# Design review: a nanobody against a metallo-beta-lactamase domain-containing protein

Target, a metallo-beta-lactamase domain-containing protein: MRLTQEGQLLQLTWLPRLFPVNCYLVEEKEGLTLIDAAMSFSVQGILDTAAKLNKPINRIILTHAHGDHVGALDELKQRLPSAQVYISERDAALLRGDRSLREGEPQTPIKGSVPTKITTVPDILLQEGDAVGSLTAIATPGHTPGSMSFLDERTGALIAGDALQTFRRTAVAGTVVPFFPFPAMATWNKASALESAVKLLKLSPKVLAVGHGNLLHAPIEHMKYAVEQAEQLQKKAGN

Starting nanobody, numbered sequentially rather than by an antibody scheme: QVQLQESGGGLVQPGGSLRLSCAASGTTFGDFFVGWYRQAPGKERELVASIVFGGLKYYAESVEGRFTISRDNVKNTLYLQMNSLKPEDTAMYYCRDEEIESWGQGTQVTVSS

All structures and binding outcomes here come from computation, and none is measured.

## E99F

E99F, in CDR3 of the starting design, is predicted to diminish binding. The binder's E99 rests against S113 in a target loop, and with phenylalanine there the complex cannot be modelled reliably. A rigid aromatic ring may fit poorly beside this loop. The starting design remains the reference.

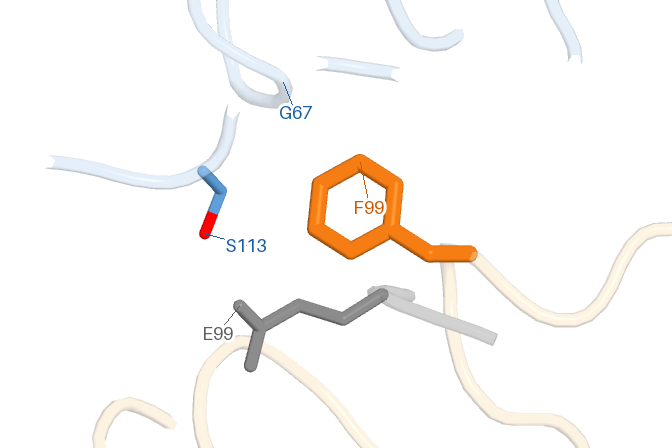
E99F near target G67 and S113, with the old side chain in gray, the new one in orange and target residues in blue. Only one of the repeated predictions is pictured each time, with dashes for its possible hydrogen bonds; the discussion ignores those that don't recur across predictions.

## L56V

The CDR2 change L56V leaves predicted binding about the same. Leucine only grazes the target's L18 and F182, while the shorter valine settles against L18 alone. Trading one modest hydrophobic contact for another appears to matter little, and the reference keeps L56.

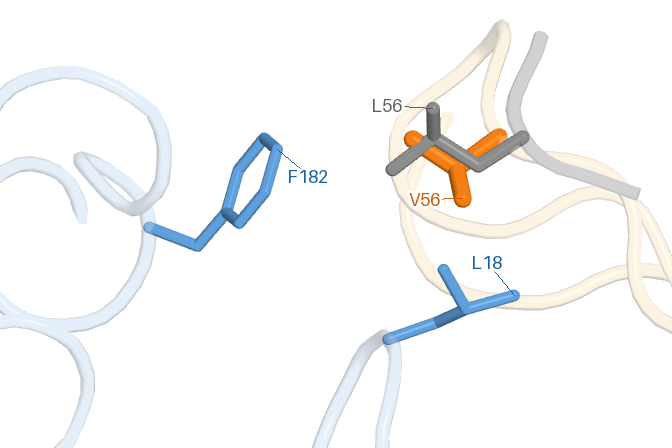
L56V beside target L18 and F182.

## E99L

The E99L mutant is expected to be a stronger binder. Leucine keeps the glutamate's contact with target S113. Elsewhere, binder F32 gains contact with target G67 and binder E98 draws against target S40, although binder E101 loses its hydrogen bonds to target T116.

Leucine carries no charge that would be costly to shield from water, and it is smaller and more adaptable than phenylalanine, which may let its neighbors seat better. This mutant becomes the reference.

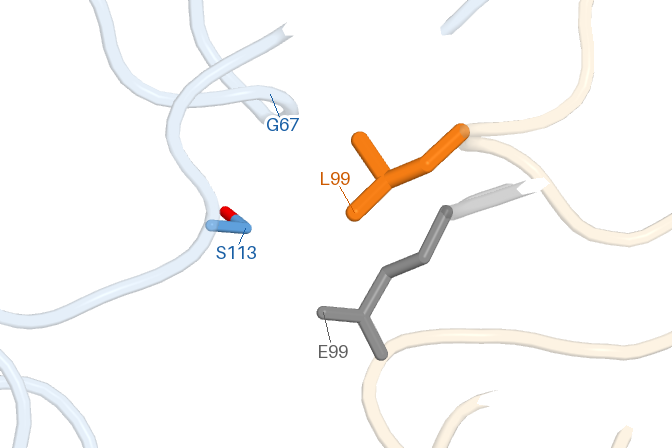
E99L with target G67 and S113.

## E101R

E101R, also in CDR3, is predicted to boost binding greatly. The glutamate lies against target K117 and hydrogen-bonds to the backbone of I118, but it is also close to the target's negatively charged D74. Arginine retains the K117 contact and hydrogen-bonds to the backbone of target G71 instead.

Relief of repulsion from D74 is a likely contributor, as is arginine's ability to reach a backbone carbonyl and donate a hydrogen bond. R101 joins L99 in the reference.

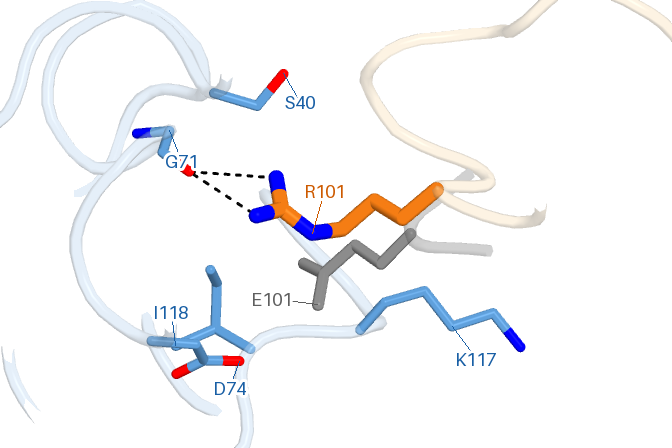
E101R among target S40, G71, D74, K117 and I118.

## Y58H and R101S

Together, Y58H in CDR2 and R101S make a poorer predicted binder. Histidine preserves the tyrosine's contact with target L15. Serine loses the arginine's hydrogen bond to target G71 and hardly reaches K117. Those losses suggest that length matters at position 101, though the histidine could share responsibility. Neither change is kept.

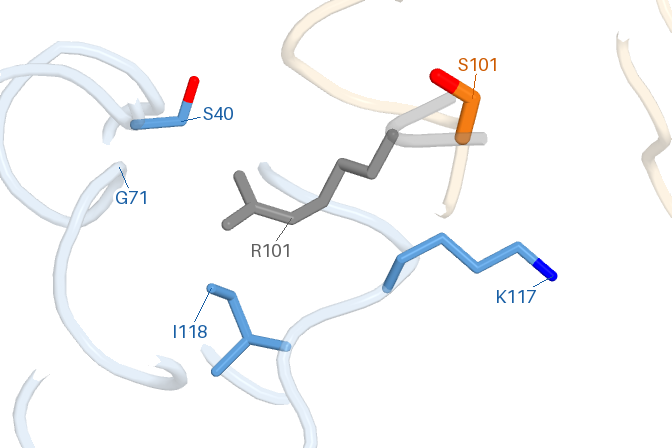
R101S with target S40, G71, K117 and I118.

## F53Y and Y58Q

The CDR2 pair F53Y and Y58Q is expected to enhance affinity. At position 53, tyrosine meets target F19 and F182 just as phenylalanine does. At position 58, tyrosine touches only target L15, whereas glutamine also reaches L18 and F19. Farther away, framework E44 of the binder loses contact with target Q44.

The flexible glutamine may follow this hydrophobic loop more closely than a ring can, but the gain cannot be assigned to either change alone. Both enter the reference.

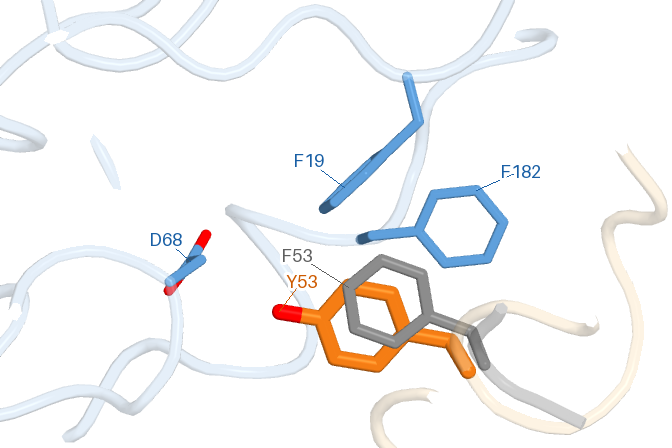
F53Y next to target F19, D68 and F182.

## I100E

With I100E in CDR3, expected affinity is essentially unchanged. Isoleucine only brushes target K117, and glutamate forms a salt bridge with it. An ion pair at the edge of an interface often does little more than repay the cost of displacing water, which may be the case here. I100 stays.

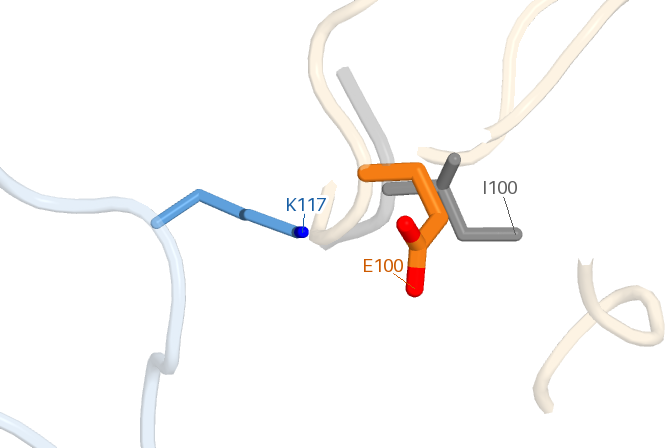
I100E beside target K117.

## Y53F and Q58V

Combining Y53F with Q58V is predicted to diminish binding. The restored phenylalanine still contacts target F19 and F182, but valine touches only L15, giving up the glutamine's contacts with L18 and F19.

This again points to the value of reach at position 58. Because the hydroxyl at position 53 disappears too, the two effects remain entangled. The reference retains Y53 and Q58.

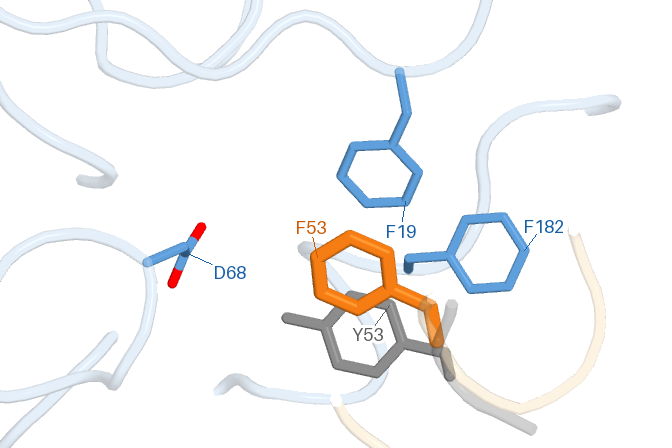
Y53F with target F19, D68 and F182.

## F32Y

F32Y, in CDR1, is expected to reduce affinity sharply. The binder's F32 nestles among target M39, G67, D68 and S113, and the tyrosine mutant has no dependable modelled placement. Only a hydroxyl is added, so the site probably lacks either the room for it or a well-placed hydrogen-bond partner. F32 is retained.

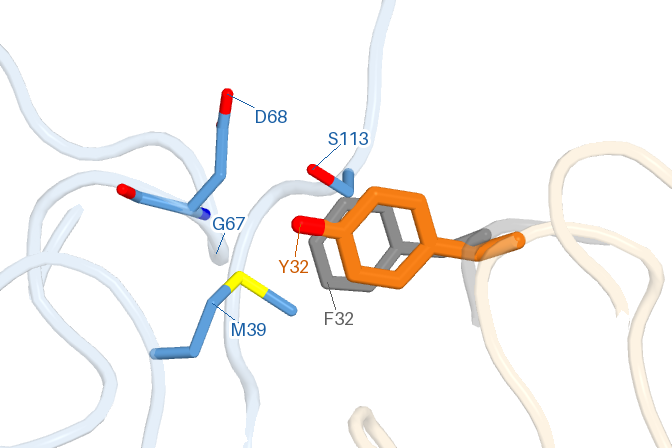
F32Y amid target M39, G67, D68 and S113.

## E98Y

The CDR3 mutant E98Y is a much poorer predicted binder. Glutamate lies against target M39 and S40 and hydrogen-bonds to both the side chain and the backbone of S40. With tyrosine, no convincing arrangement of the complex emerges.

A carboxylate can accept hydrogen bonds from a hydroxyl and a backbone amide at once, a geometry that a bulky phenol is unlikely to reproduce. The reference keeps E98.

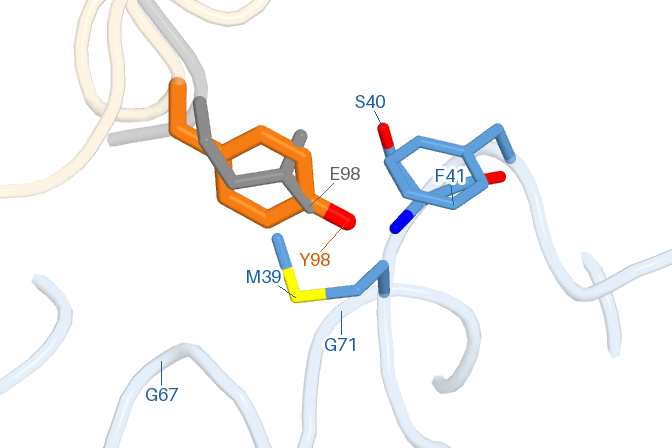
E98Y laid onto the earlier design's pose, with target M39, S40, F41, G67 and G71.

## L56R

L56R is predicted to diminish binding severely. In the current reference, leucine sits against target L18 and F182, while the arginine mutant cannot be positioned with confidence. Since valine is tolerated here in the starting design, the likely problem is placing a long, charged side chain against a hydrophobic patch. The change is dropped.

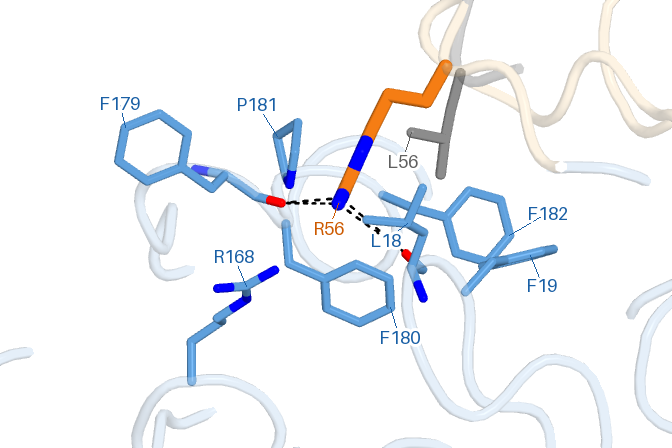
L56R near target L18, F19, R168, F179, F180, P181 and F182.

## Y53L and L99F

The mutant carrying Y53L and L99F is expected to be a far weaker binder. In the reference, Y53 contacts target F19 and F182, and L99 contacts target S113. The mutant's binding mode is too uncertain to show what replaces these interactions.

Losing a ring between two phenylalanines could be costly. However, F99 is already unfavorable on its own in the starting design, so this result does not establish that position 53 must be aromatic. Neither change is carried forward.

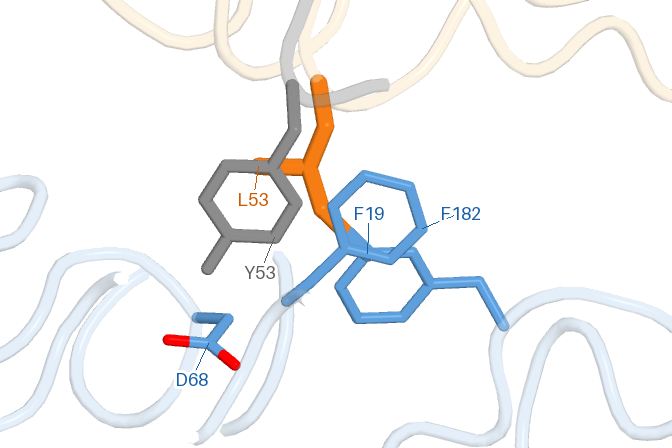
Y53L beside target F19, D68 and F182.

## R96N

R96N, in CDR3, makes little difference to predicted binding. Arginine hydrogen-bonds to target S40, while asparagine has no persistent contact with the target. That bond seems dispensable, perhaps because binder E98 also engages S40. R96 remains in the reference.

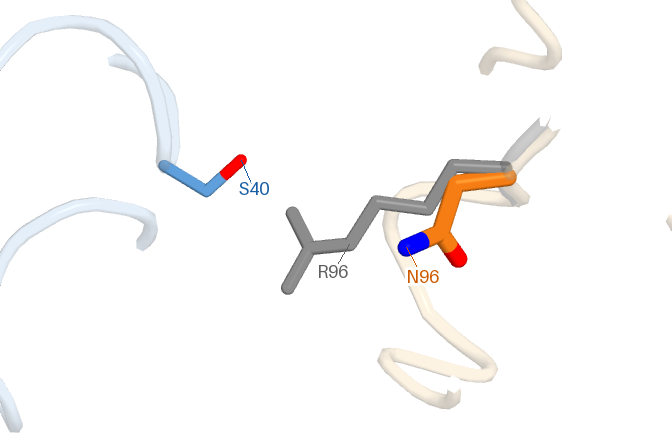
R96N with target S40.

## F33N

A large drop in affinity is expected from the CDR1 change F33N. Phenylalanine bridges the target's L15, M39 and F41, and the asparagine mutant yields no trustworthy model of the complex. A small polar amide probably leaves this hydrophobic surface poorly covered. F33 stays.

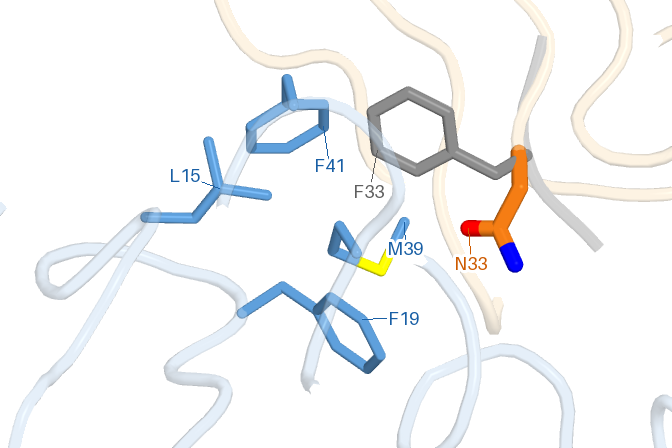
F33N superimposed on the earlier design's pose, with target L15, F19, M39 and F41.

## F33I and L56M

Pairing F33I with L56M gives a far poorer predicted binder. The reference uses F33 to cover target L15, M39 and F41, and L56 to meet target L18 and F182. Although both replacements are hydrophobic, the mutant's placement is unresolved.

Shape therefore seems to matter as well as hydrophobicity. Loss of the F33 ring would fit the F33N result, but methionine is never tested alone and may contribute. Both changes are discarded.

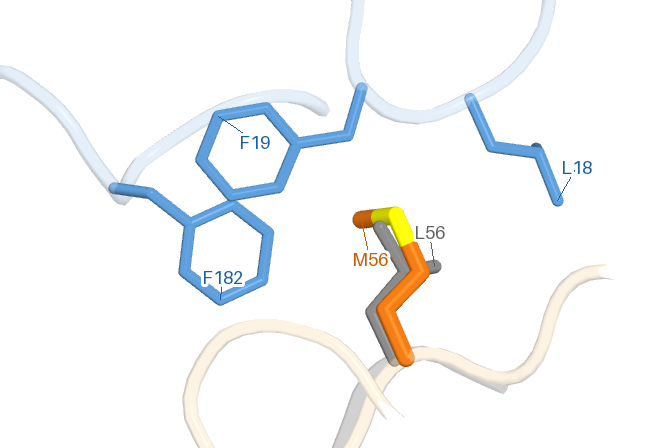
L56M near target L18, F19 and F182.

## The resulting design

The best design overall carries F53Y, Y58Q, E99L and E101R: QVQLQESGGGLVQPGGSLRLSCAASGTTFGDFFVGWYRQAPGKERELVASIVYGGLKQYAESVEGRFTISRDNVKNTLYLQMNSLKPEDTAMYYCRDELIRSWGQGTQVTVSS

It is expected to be a much stronger binder than the starting nanobody, and its interface is modelled with confidence.

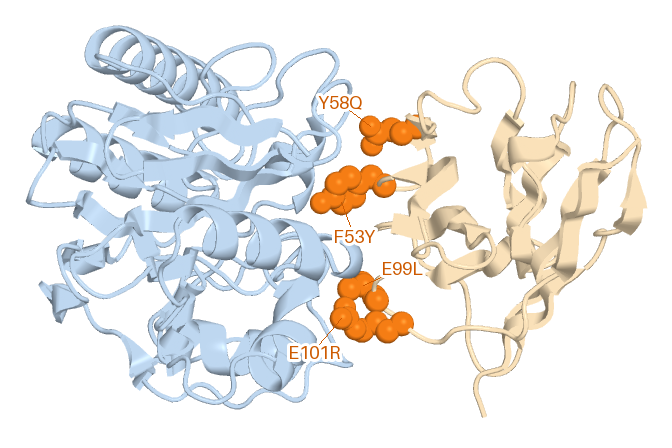
The whole final complex, with the target in pale blue, the binder in pale orange and side chains that differ from the start as orange spheres.

## What this target wants from a binder

The predictions favor keeping binder F32, F33 and E98, where each single change tried is very costly. F32 fits among target M39, G67, D68 and S113, F33 covers L15, M39 and F41, and the E98 carboxylate grips S40. Framework Y37 and L47 also contact target F41, while binder Y59 and E64 engage target R17 through a backbone hydrogen bond and a salt bridge, respectively. These four positions are untested.

For the target's hydrophobic L15, L18, F19 and F182, the favored CDR2 combines Y53 and Q58 with a compact aliphatic residue at 56. In CDR3, the predictions prefer leucine at 99 against target S113 and arginine at 101 reaching the target's G71 backbone. Positions 96 and 100 appear more forgiving, since losing a hydrogen bond at one or adding a salt bridge at the other has little effect.

The modelled outcomes argue against a hydroxyl on the ring at 32, a small polar residue at 33, arginine at 56, tyrosine at 98, phenylalanine at 99, and an acidic residue at 101 close to the target's D74.